# Mutational analysis of a minibinder against MsrB

The target is peptide methionine sulfoxide reductase MsrB from Bacteroidota.

Target sequence: MNEENKPSYYSHTDTSKIDVDDNELKKMLPANVYYVARQKGTERPFTSKFETSKEVGTYYCAVCGNPLFMSDTKFESGCGWPSFYEPISKTSVIYLRDTSLGMNRIEVECGRCHSHLGHVFEDGPPPTGLRYCINGVVLDFEKAQAAEKNYENEQ

Starting binder: DEWIRRQLERFYEEFNRGGPEAAVRALFERLRAAGKLDREFEERVLELIASGPPSKREFARNVLEEYMAELASR

In silico complex, binder last:
């Protein structure tokens, strides 16, 4: 468990919706995470450590730990932000219409804590045709432990 | 915000009326003149438009929207 320093509401297994006070989140989260997750900011393109990552594992909401995406749905879109074609489950994300700046987009939020994650588009690859364009700063990644051990044993 | 919104409005008009590549290049010229164009981003988007099928124009528009939203948030 890599959750020793996480708040009590942080969980990879409890998918129940939660309502955490933004003032408390502002104190607990790094400023850039709070800006994106709670103020609907966007990180600069090509700055996420996850943008080109091919590590095998699971991506969780950095705010509440909710499972969001498996690495096997990640693809390199070239757009400058981490991209996935399918969330883990129906509880992973929720969708809201976004008409800011005269655009017409679909915002994607964490299904558990309602933190802003990014947007989804219909320009993605098979099998879903969807592209979830997600800010890397609101993702926590955990490696697939068994796959790593098998690779090390073969060396 | 208002400058970004006006650039998007003009981009949509040009995109819907003419060729998508021309509209993208015109927007990039305006962004460059304003000091708001990341060269790596420009290269990636132009490559996607030039090398992709016609469906890539929707992708390029969507990626530009992501970038313009990020610019507005700076």
């Amino acid at each position: 468990m890599n959750e020793e320093n996480k708040p009590s509401y942080y969980s990879h297994t409890d998918t129940s919706k939660i309502d955490v006070d933004d003032n408390e989140l502002k104190k607990m989260l790094p400023a850039n995470v709070y800006y994106v997750a709670r103020q609907k900011g966007t990180e600069r393109p090509f700055t996420s450590k996850f943008e080109t990552s091919k590590e095998v594992g699971t991506y969780y909401c950095a705010v509440c730990g909710n499972p969001l995406f498996m690495s096997d749905t990640k693809f390199e879109s070239g757009c400058g932000w981490p991209s996935f074609y399918e969330p883990i489950s129906k509880t992973s994300v929720i969708y809201l219409r976004d008409t800011s700046l005269g655009m017409n987009r679909i915002e994607v939020e964490c299904g558990r804590c309602h933190s802003h994650l990014g947007h989804v588009f219909e320009d993605g690859p098979p099998p879903t045709g969807l592209r979830y364009c997600i800010n890397g700063v609101v993702l926590d990644f955990e490696k697939a432990q068994a796959a790593e051990k098998n690779y090390e044993n073969e060396q | 915000d208002e400058w970004i919104r006006r650039q998007l409005e003009r981009f949509y008009e040009e995109f819907n009326r003419g060729g998508p590549e021309a509209a993208v290049r015109a927007l990039f010229e305006r962004l460059r003149a304003a000091g708001k164009l990341d060269r790596e981003f420009e290269e990636r988007v132009l490559e996607l438009i030039a090398s992709g099928p016609p469906s890539k124009r929707e992708f390029a528009r969507n990626v530009l929207e992501e970038y313009m939203a990020e610019l507005a948030s700076r």

All structures and binding outcomes here are computational predictions rather than measurements, with each outcome reflecting how a model rates the interface.

## 1. Leu48→Phe

Leu48→Phe, in binder helix 3, is expected to make little difference. Leucine has no stable contact with the target, whereas phenylalanine reaches target Gly78. That contact apparently adds little, and the starting design remains the incumbent.

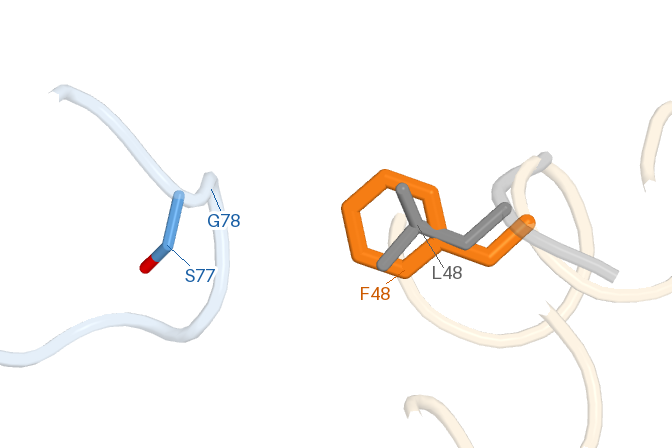
Leu48→Phe, with the old side chain in gray, the new one in orange and target Ser77 and Gly78 in blue. In every panel, a dashed line is a polar contact in that particular model; the text follows the consensus of the predictions, so the two can differ.

## 2. Glu65→Tyr

In helix 4, Glu65→Tyr is expected to hurt greatly and is dropped. Both glutamate and tyrosine rest against target Met103, so the contacts do not explain the loss.

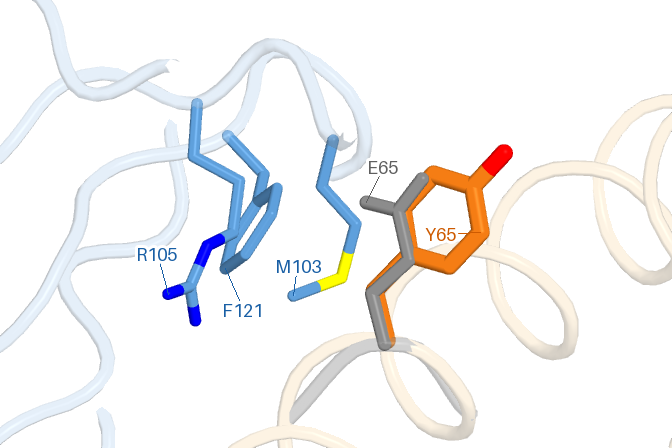
Glu65→Tyr with target Met103, Arg105 and Phe121.

## 3. Phe41→Leu and Glu65→Arg

Together, Phe41→Leu in helix 3 and Glu65→Arg are expected to hurt severely. The original residues lie against target Phe46 and Met103, respectively, but the variant cannot be placed reliably. Losing an aromatic pairing or reversing a charge could be responsible.

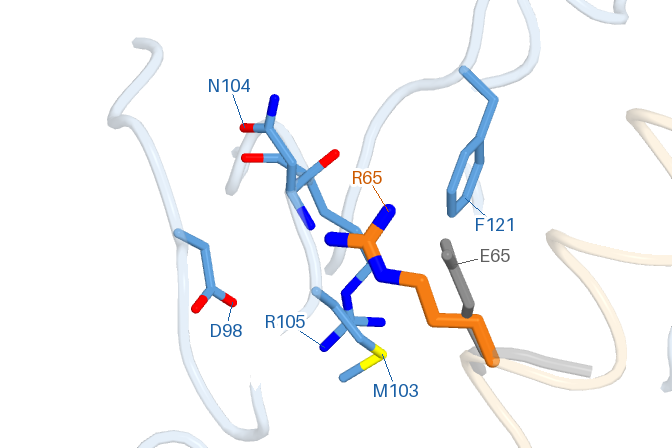
Glu65→Arg, superimposed on the incumbent's pose, with target Met103, Arg105 and Phe121.

## 4. Arg74→Trp

At the binder's C-terminus, Arg74→Trp is expected to hurt substantially. Arginine touches target Arg44 despite their shared positive charge, while tryptophan only grazes target Tyr35. Elsewhere, binder Arg44 gains contact with target Gly78. The lost terminal packing may outweigh any relief from repulsion.

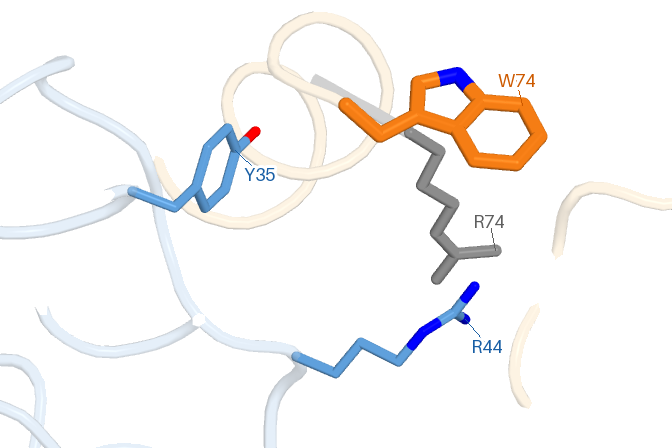
Arg74→Trp with target Tyr35 and Arg44.

## 5. Val63→Lys and Ala69→Leu

The helix 4 pair Val63→Lys and Ala69→Leu is expected to hurt badly. In the incumbent, Val63 meets target Cys79, and Ala69 brushes target Leu101, Met103 and Arg105. The variant has no dependable binding geometry, perhaps because this face cannot accommodate the added charge or bulk.

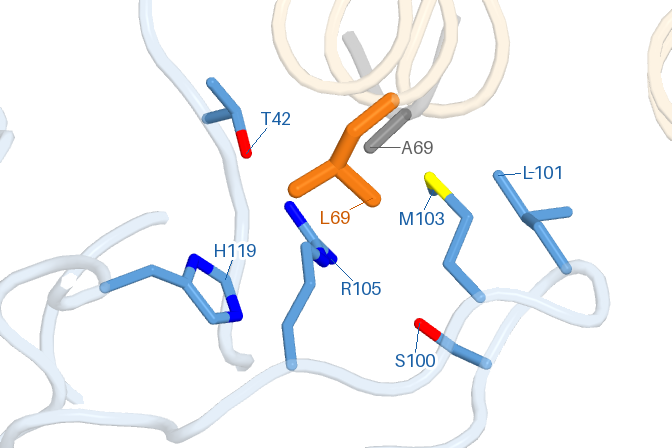
Ala69→Leu with target Thr42, Leu101, Met103 and Arg105.

## 6. Glu40→Gln and Ser55→Asn

Glu40→Gln in helix 3 and Ser55→Asn in helix 4 are expected to help, and this variant becomes the incumbent. Gln40 keeps the contact with target Phe46, and Asn55 lightly touches target Asp123, where serine had no stable partner. Binder Arg44 shifts from target Phe46 to Gly78. A neutral amide may suit the aromatic neighbor better than a carboxylate does, but neither mutation is tested alone.

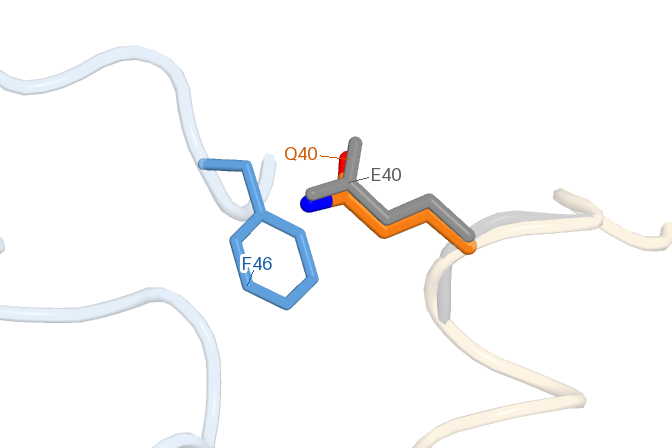
Glu40→Gln beside target Phe46.

## 7. Glu70→Asp

Glu70→Asp, in helix 4, is expected to hurt. Glutamate contacts target Thr42, Arg44 and Pro45, whereas aspartate no longer reaches the proline. The shorter side chain also holds its charge closer to the backbone, where it may fit less well.

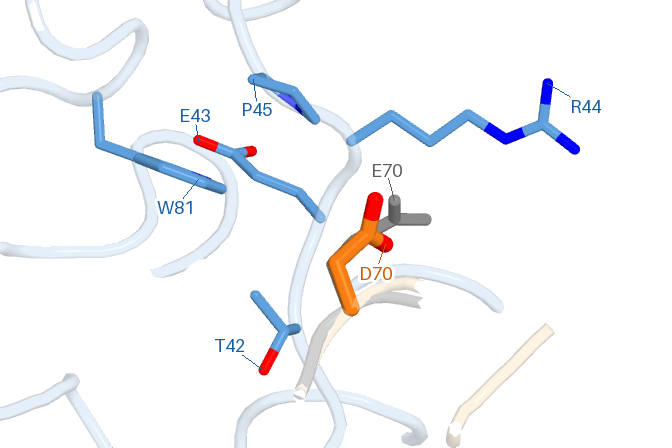
Glu70→Asp with target Thr42, Arg44 and Pro45.

## 8. Glu65→Tyr and Glu66→Val

Combining Glu65→Tyr with Glu66→Val is expected to hurt greatly. In the incumbent, Glu65 meets target Met103, while Glu66 sits against target Trp81, Phe121 and Cys133 and forms a salt bridge with target Arg131. The variant's placement is uncertain. Since Tyr65 is already damaging alone, the effect of valine cannot be separated.

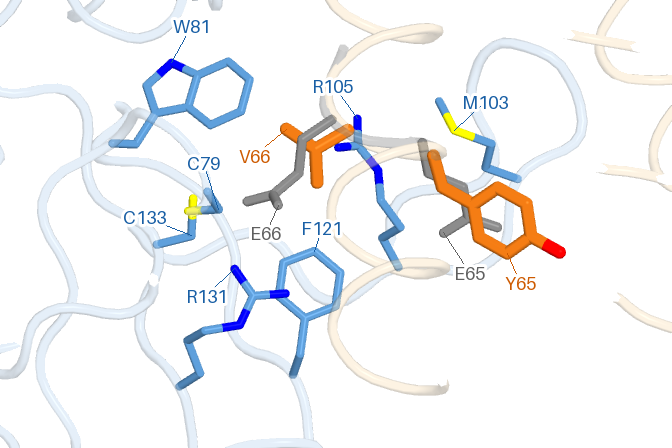
Glu65→Tyr and Glu66→Val, overlaid on the incumbent's pose, with target Trp81, Met103 and Arg131.

## 9. Gln40→Leu and Arg74→Trp

Gln40→Leu with Arg74→Trp is expected to hurt markedly. Leucine preserves the contact with target Phe46, while tryptophan again trades target Arg44 for a glancing touch on Tyr35. Variant 4 suggests that the terminal mutation could account for the loss.

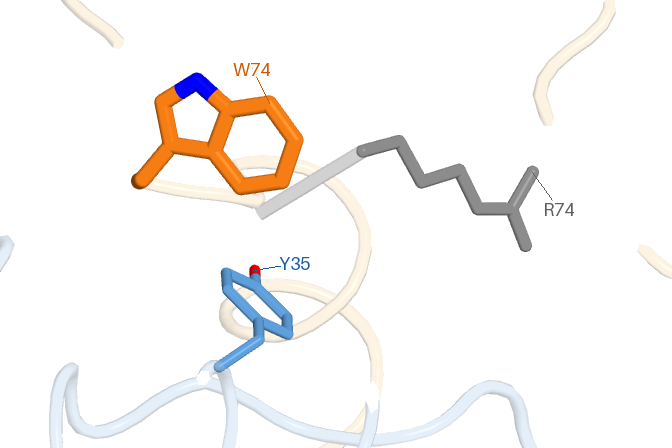
Arg74→Trp near target Tyr35, with the incumbent superimposed on the variant's pose.

## 10. Glu66→Gln

Glu66→Gln is expected neither to help nor to hurt, so the incumbent stands. Glutamine keeps target Trp81 and Cys133, loses Phe121 and the Arg131 salt bridge, and gains Thr42 and a hydrogen bond to Arg105. Binder Arg44 also regains target Phe46. A negative charge at binder position 66 therefore seems dispensable.

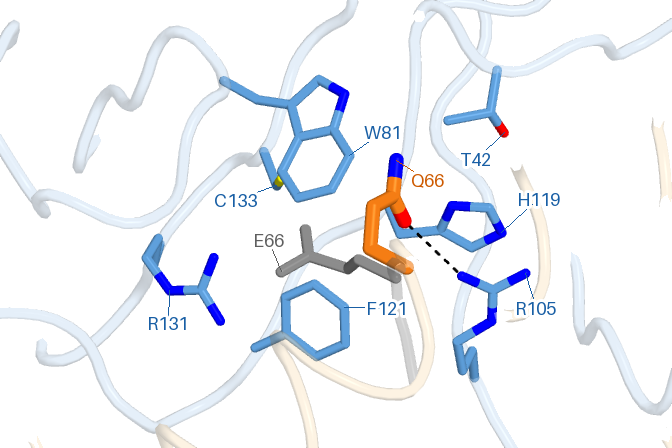
Glu66→Gln with target Thr42, Trp81, Arg105 and Cys133.

## 11. Arg5→Val

No appreciable change is expected from Arg5→Val in helix 1, and it is not retained. Either side chain lies against target Leu101, suggesting that nonpolar contact suffices here. Elsewhere, binder Arg74 stops packing against target Arg44.

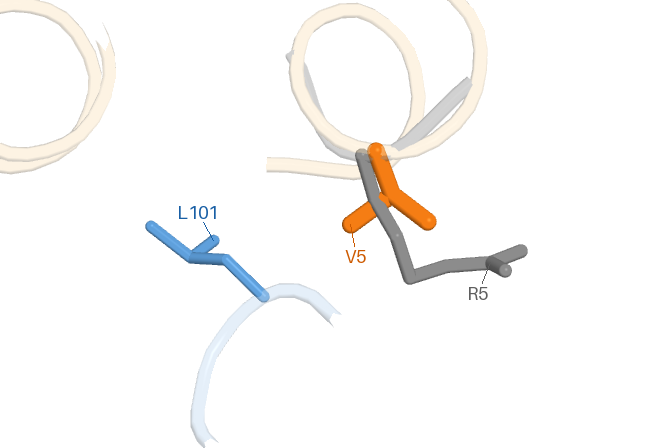
Arg5→Val beside target Leu101.

## 12. Glu66→Tyr

The mutation Glu66→Tyr is expected to hurt severely. Glutamate fits among target Trp81, Phe121 and Cys133 and pairs with Arg131, but the tyrosine variant yields no trustworthy pose. Its rigid ring may be too bulky for this pocket.

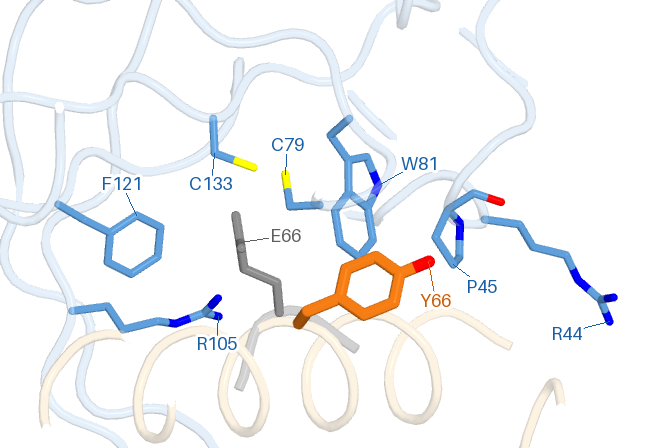
Glu66→Tyr, overlaid on the incumbent's pose, with target Trp81, Phe121 and Cys133.

## 13. Glu66→Met

Glu66→Met is expected to help and is carried forward. Methionine gives up the salt bridge to target Arg131, retains Trp81, Phe121 and Cys133, and adds His119. Binder Phe41 gains target Pro45 and Trp81, and binder Arg44 regains target Phe46, although binder Ser73 loses a backbone hydrogen bond to target Tyr35. A flexible, nonpolar thioether plausibly suits this largely aromatic pocket, consistent with MsrB acting on oxidized methionine.

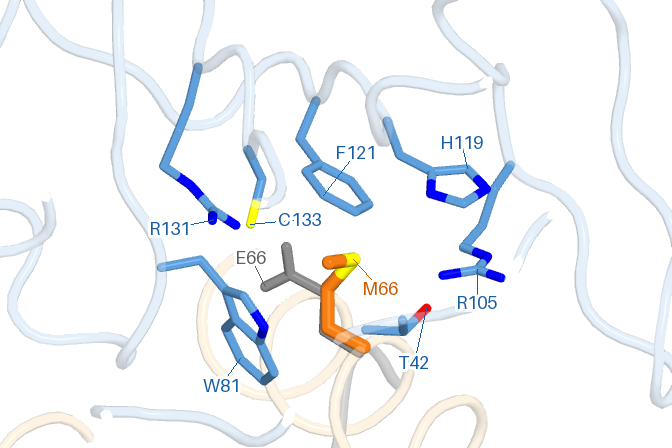
Glu66→Met with target Trp81, His119, Phe121 and Cys133.

## 14. Arg5→Gln and Arg44→Tyr

Pairing Arg5→Gln with Arg44→Tyr is expected to hurt badly. Binder Arg5 touches target Leu101, while binder Arg44, in helix 3, contacts target Phe46 and Gly78 and hydrogen-bonds to the glycine's backbone. The variant cannot be positioned with confidence. Because position 5 tolerates valine, Tyr44 is the likelier cause, though it is not isolated.

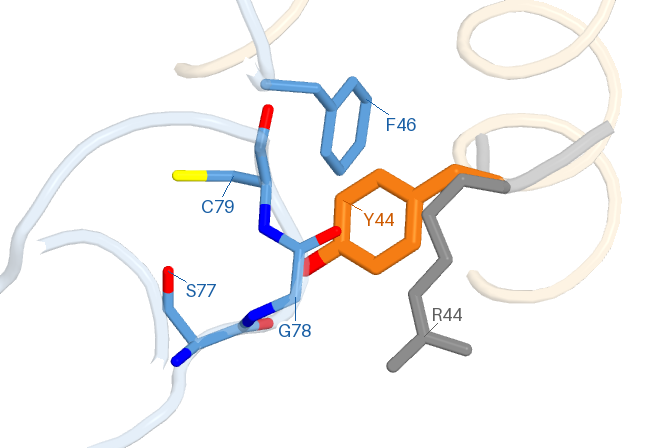
Arg44→Tyr, superimposed on the incumbent's pose, with target Phe46 and Gly78.

## 15. Asn62→Tyr and Arg74→Trp

Asn62→Tyr in helix 4, made alongside Arg74→Trp, is expected to hurt greatly. In the incumbent, Asn62 rests on target Phe121 and hydrogen-bonds to target Asp123, while Arg74 lies near target Arg44. No reliable arrangement emerges for the variant. Tyrosine may disrupt the short polar link, but Trp74 carries a large penalty even alone.

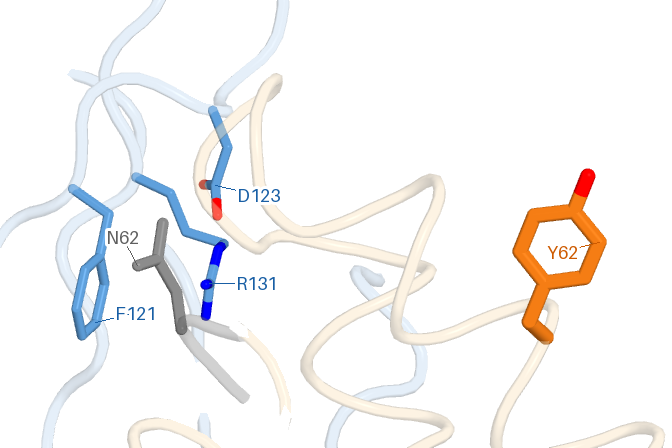
Asn62→Tyr, overlaid on the incumbent's pose, with target Phe121, Asp123 and Arg131.

## 16. Val63→Tyr and Met66→Ser

Jointly, Val63→Tyr and Met66→Ser are expected to hurt substantially. Tyrosine keeps valine's contact with target Cys79, but serine retains only target Trp81, losing His119, Phe121 and Cys133. Binder Phe41 also loses target Pro45 and Trp81, and binder Arg44 loses target Phe46. An underfilled pocket, crowding by tyrosine or both could explain the result.

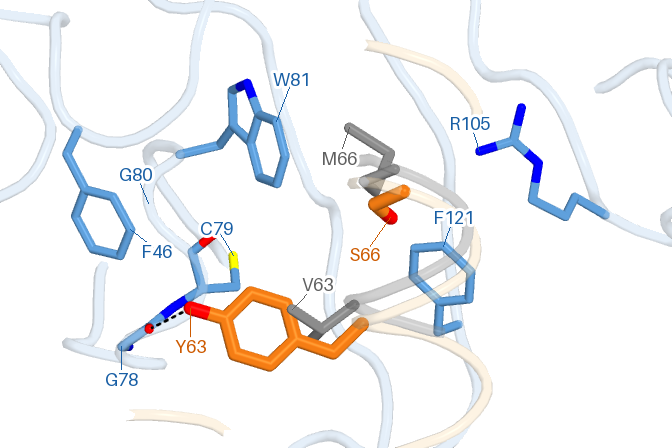
Val63→Tyr and Met66→Ser with target Cys79, Trp81 and Phe121.

## 17. Ile4→Val and Leu8→Phe

In helix 1, Ile4→Val and Leu8→Phe are expected to hurt. Valine loses isoleucine's faint contact with target Leu101, while phenylalanine, like leucine, meets target Met103. Binder Phe41, Glu70 and Ser73 lose packing against target Trp81, Glu43 and Tyr35, respectively, suggesting that the pair alters how the binder sits.

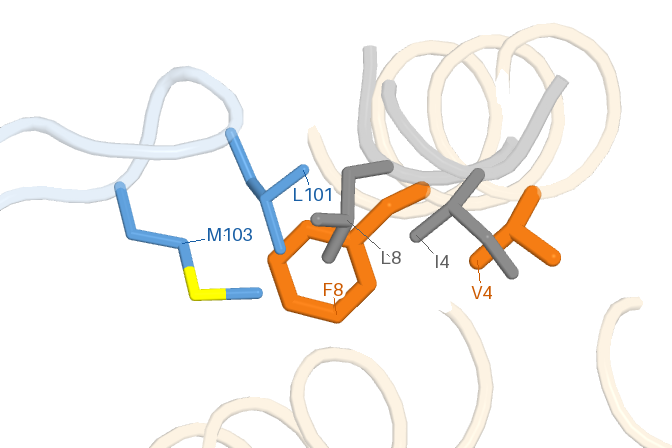
Ile4→Val and Leu8→Phe with target Leu101 and Met103.

## 18. Leu48→Phe and Glu70→Ala

Leu48→Phe combined with Glu70→Ala is expected to help, giving a new incumbent. Phenylalanine skims target Ser77 and Gly78, where leucine had no lasting contact. Alanine stays against target Thr42 and Arg44, loses Glu43, and replaces the salt bridge to target Arg44 with a backbone hydrogen bond. Binder Ser73 switches its hydrogen bond from target Tyr35 to the Thr42 backbone. The neutral result of variant 1 points toward Ala70, which may let the helix end settle closer, but that comparison involves an earlier incumbent.

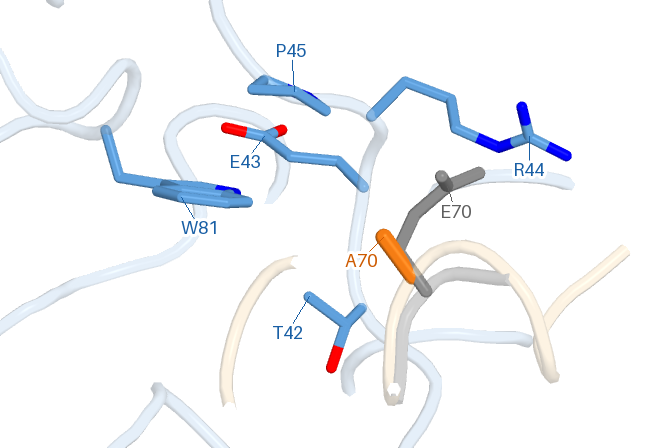
Glu70→Ala with target Thr42, Glu43 and Arg44.

## 19. Arg44→Phe and Ala69→Gln

Arg44→Phe and Ala69→Gln are expected to hurt and are not kept. Phenylalanine contacts target Gly78 and Cys79 but forfeits arginine's packing against Phe46 and its hydrogen bond to the Gly78 backbone. Glutamine replaces alanine's light contacts with packing against target Thr42 and a hydrogen bond to target Arg105. Binder Ser73 gains packing against target Thr42, but binder Ile4 loses target Leu101, and binder Phe41 loses target Pro45 and Trp81. The losses apparently outweigh the gains.

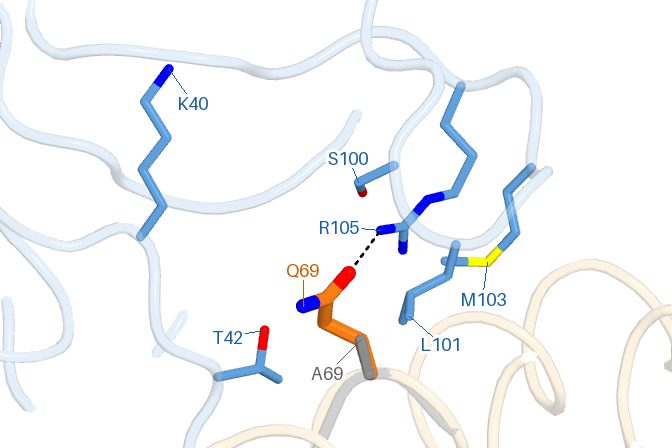
Ala69→Gln with target Thr42, Leu101, Met103 and Arg105.

## Final design and target preferences

Variant 18 is the best overall and is predicted to bind far better than the starting design. It carries Glu40→Gln, Leu48→Phe, Ser55→Asn, Glu66→Met and Glu70→Ala.

Final binder: DEWIRRQLERFYEEFNRGGPEAAVRALFERLRAAGKLDRQFEERVLEFIASGPPNKREFARNVLEMYMAALASR

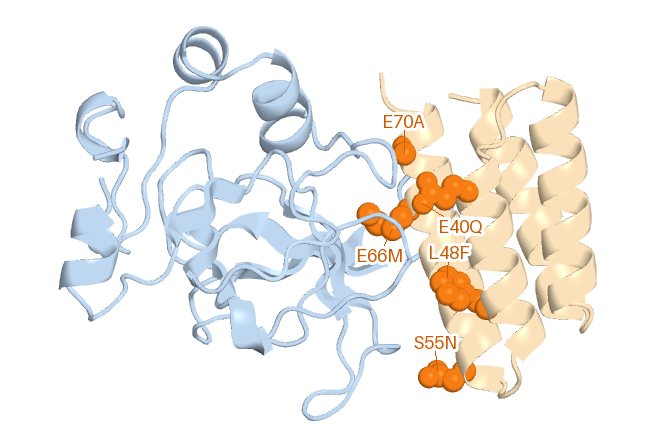
The final complex, with the target in pale blue, the binder in pale orange and side chains that differ from the start as orange spheres.

The predictions favor an interface centered on binder helix 4, with a flexible, nonpolar side chain at position 66 among target Trp81, His119, Phe121 and Cys133. Methionine there is the only improvement isolated by a single mutation. Around it, binder Phe59 covers target Ser77, Asp123 and Arg131, binder Asn62 hydrogen-bonds to target Asp123, and binder Val63 and Tyr67 meet target Cys79 and Pro45, respectively. The favored design keeps glutamate at 65 and has small residues at 69 and 70.

Helix 3 supports this core with a neutral Gln40, an aromatic Phe41 and Arg44 around target Phe46, the arginine also bonding to the target Gly78 backbone. These preferences rest on paired mutations and are less certain. Helix 1 supplies aliphatic contact to target Leu101 and Met103, with position 5 accepting arginine or valine.

The predictions disfavor tyrosine at binder position 65 or 66, aspartate at 70 and tryptophan at 74. More tentatively, they argue against aromatic replacements at 8, 44 and 62, larger residues at 63 and 69, and a side chain at 66 too small to fill the pocket.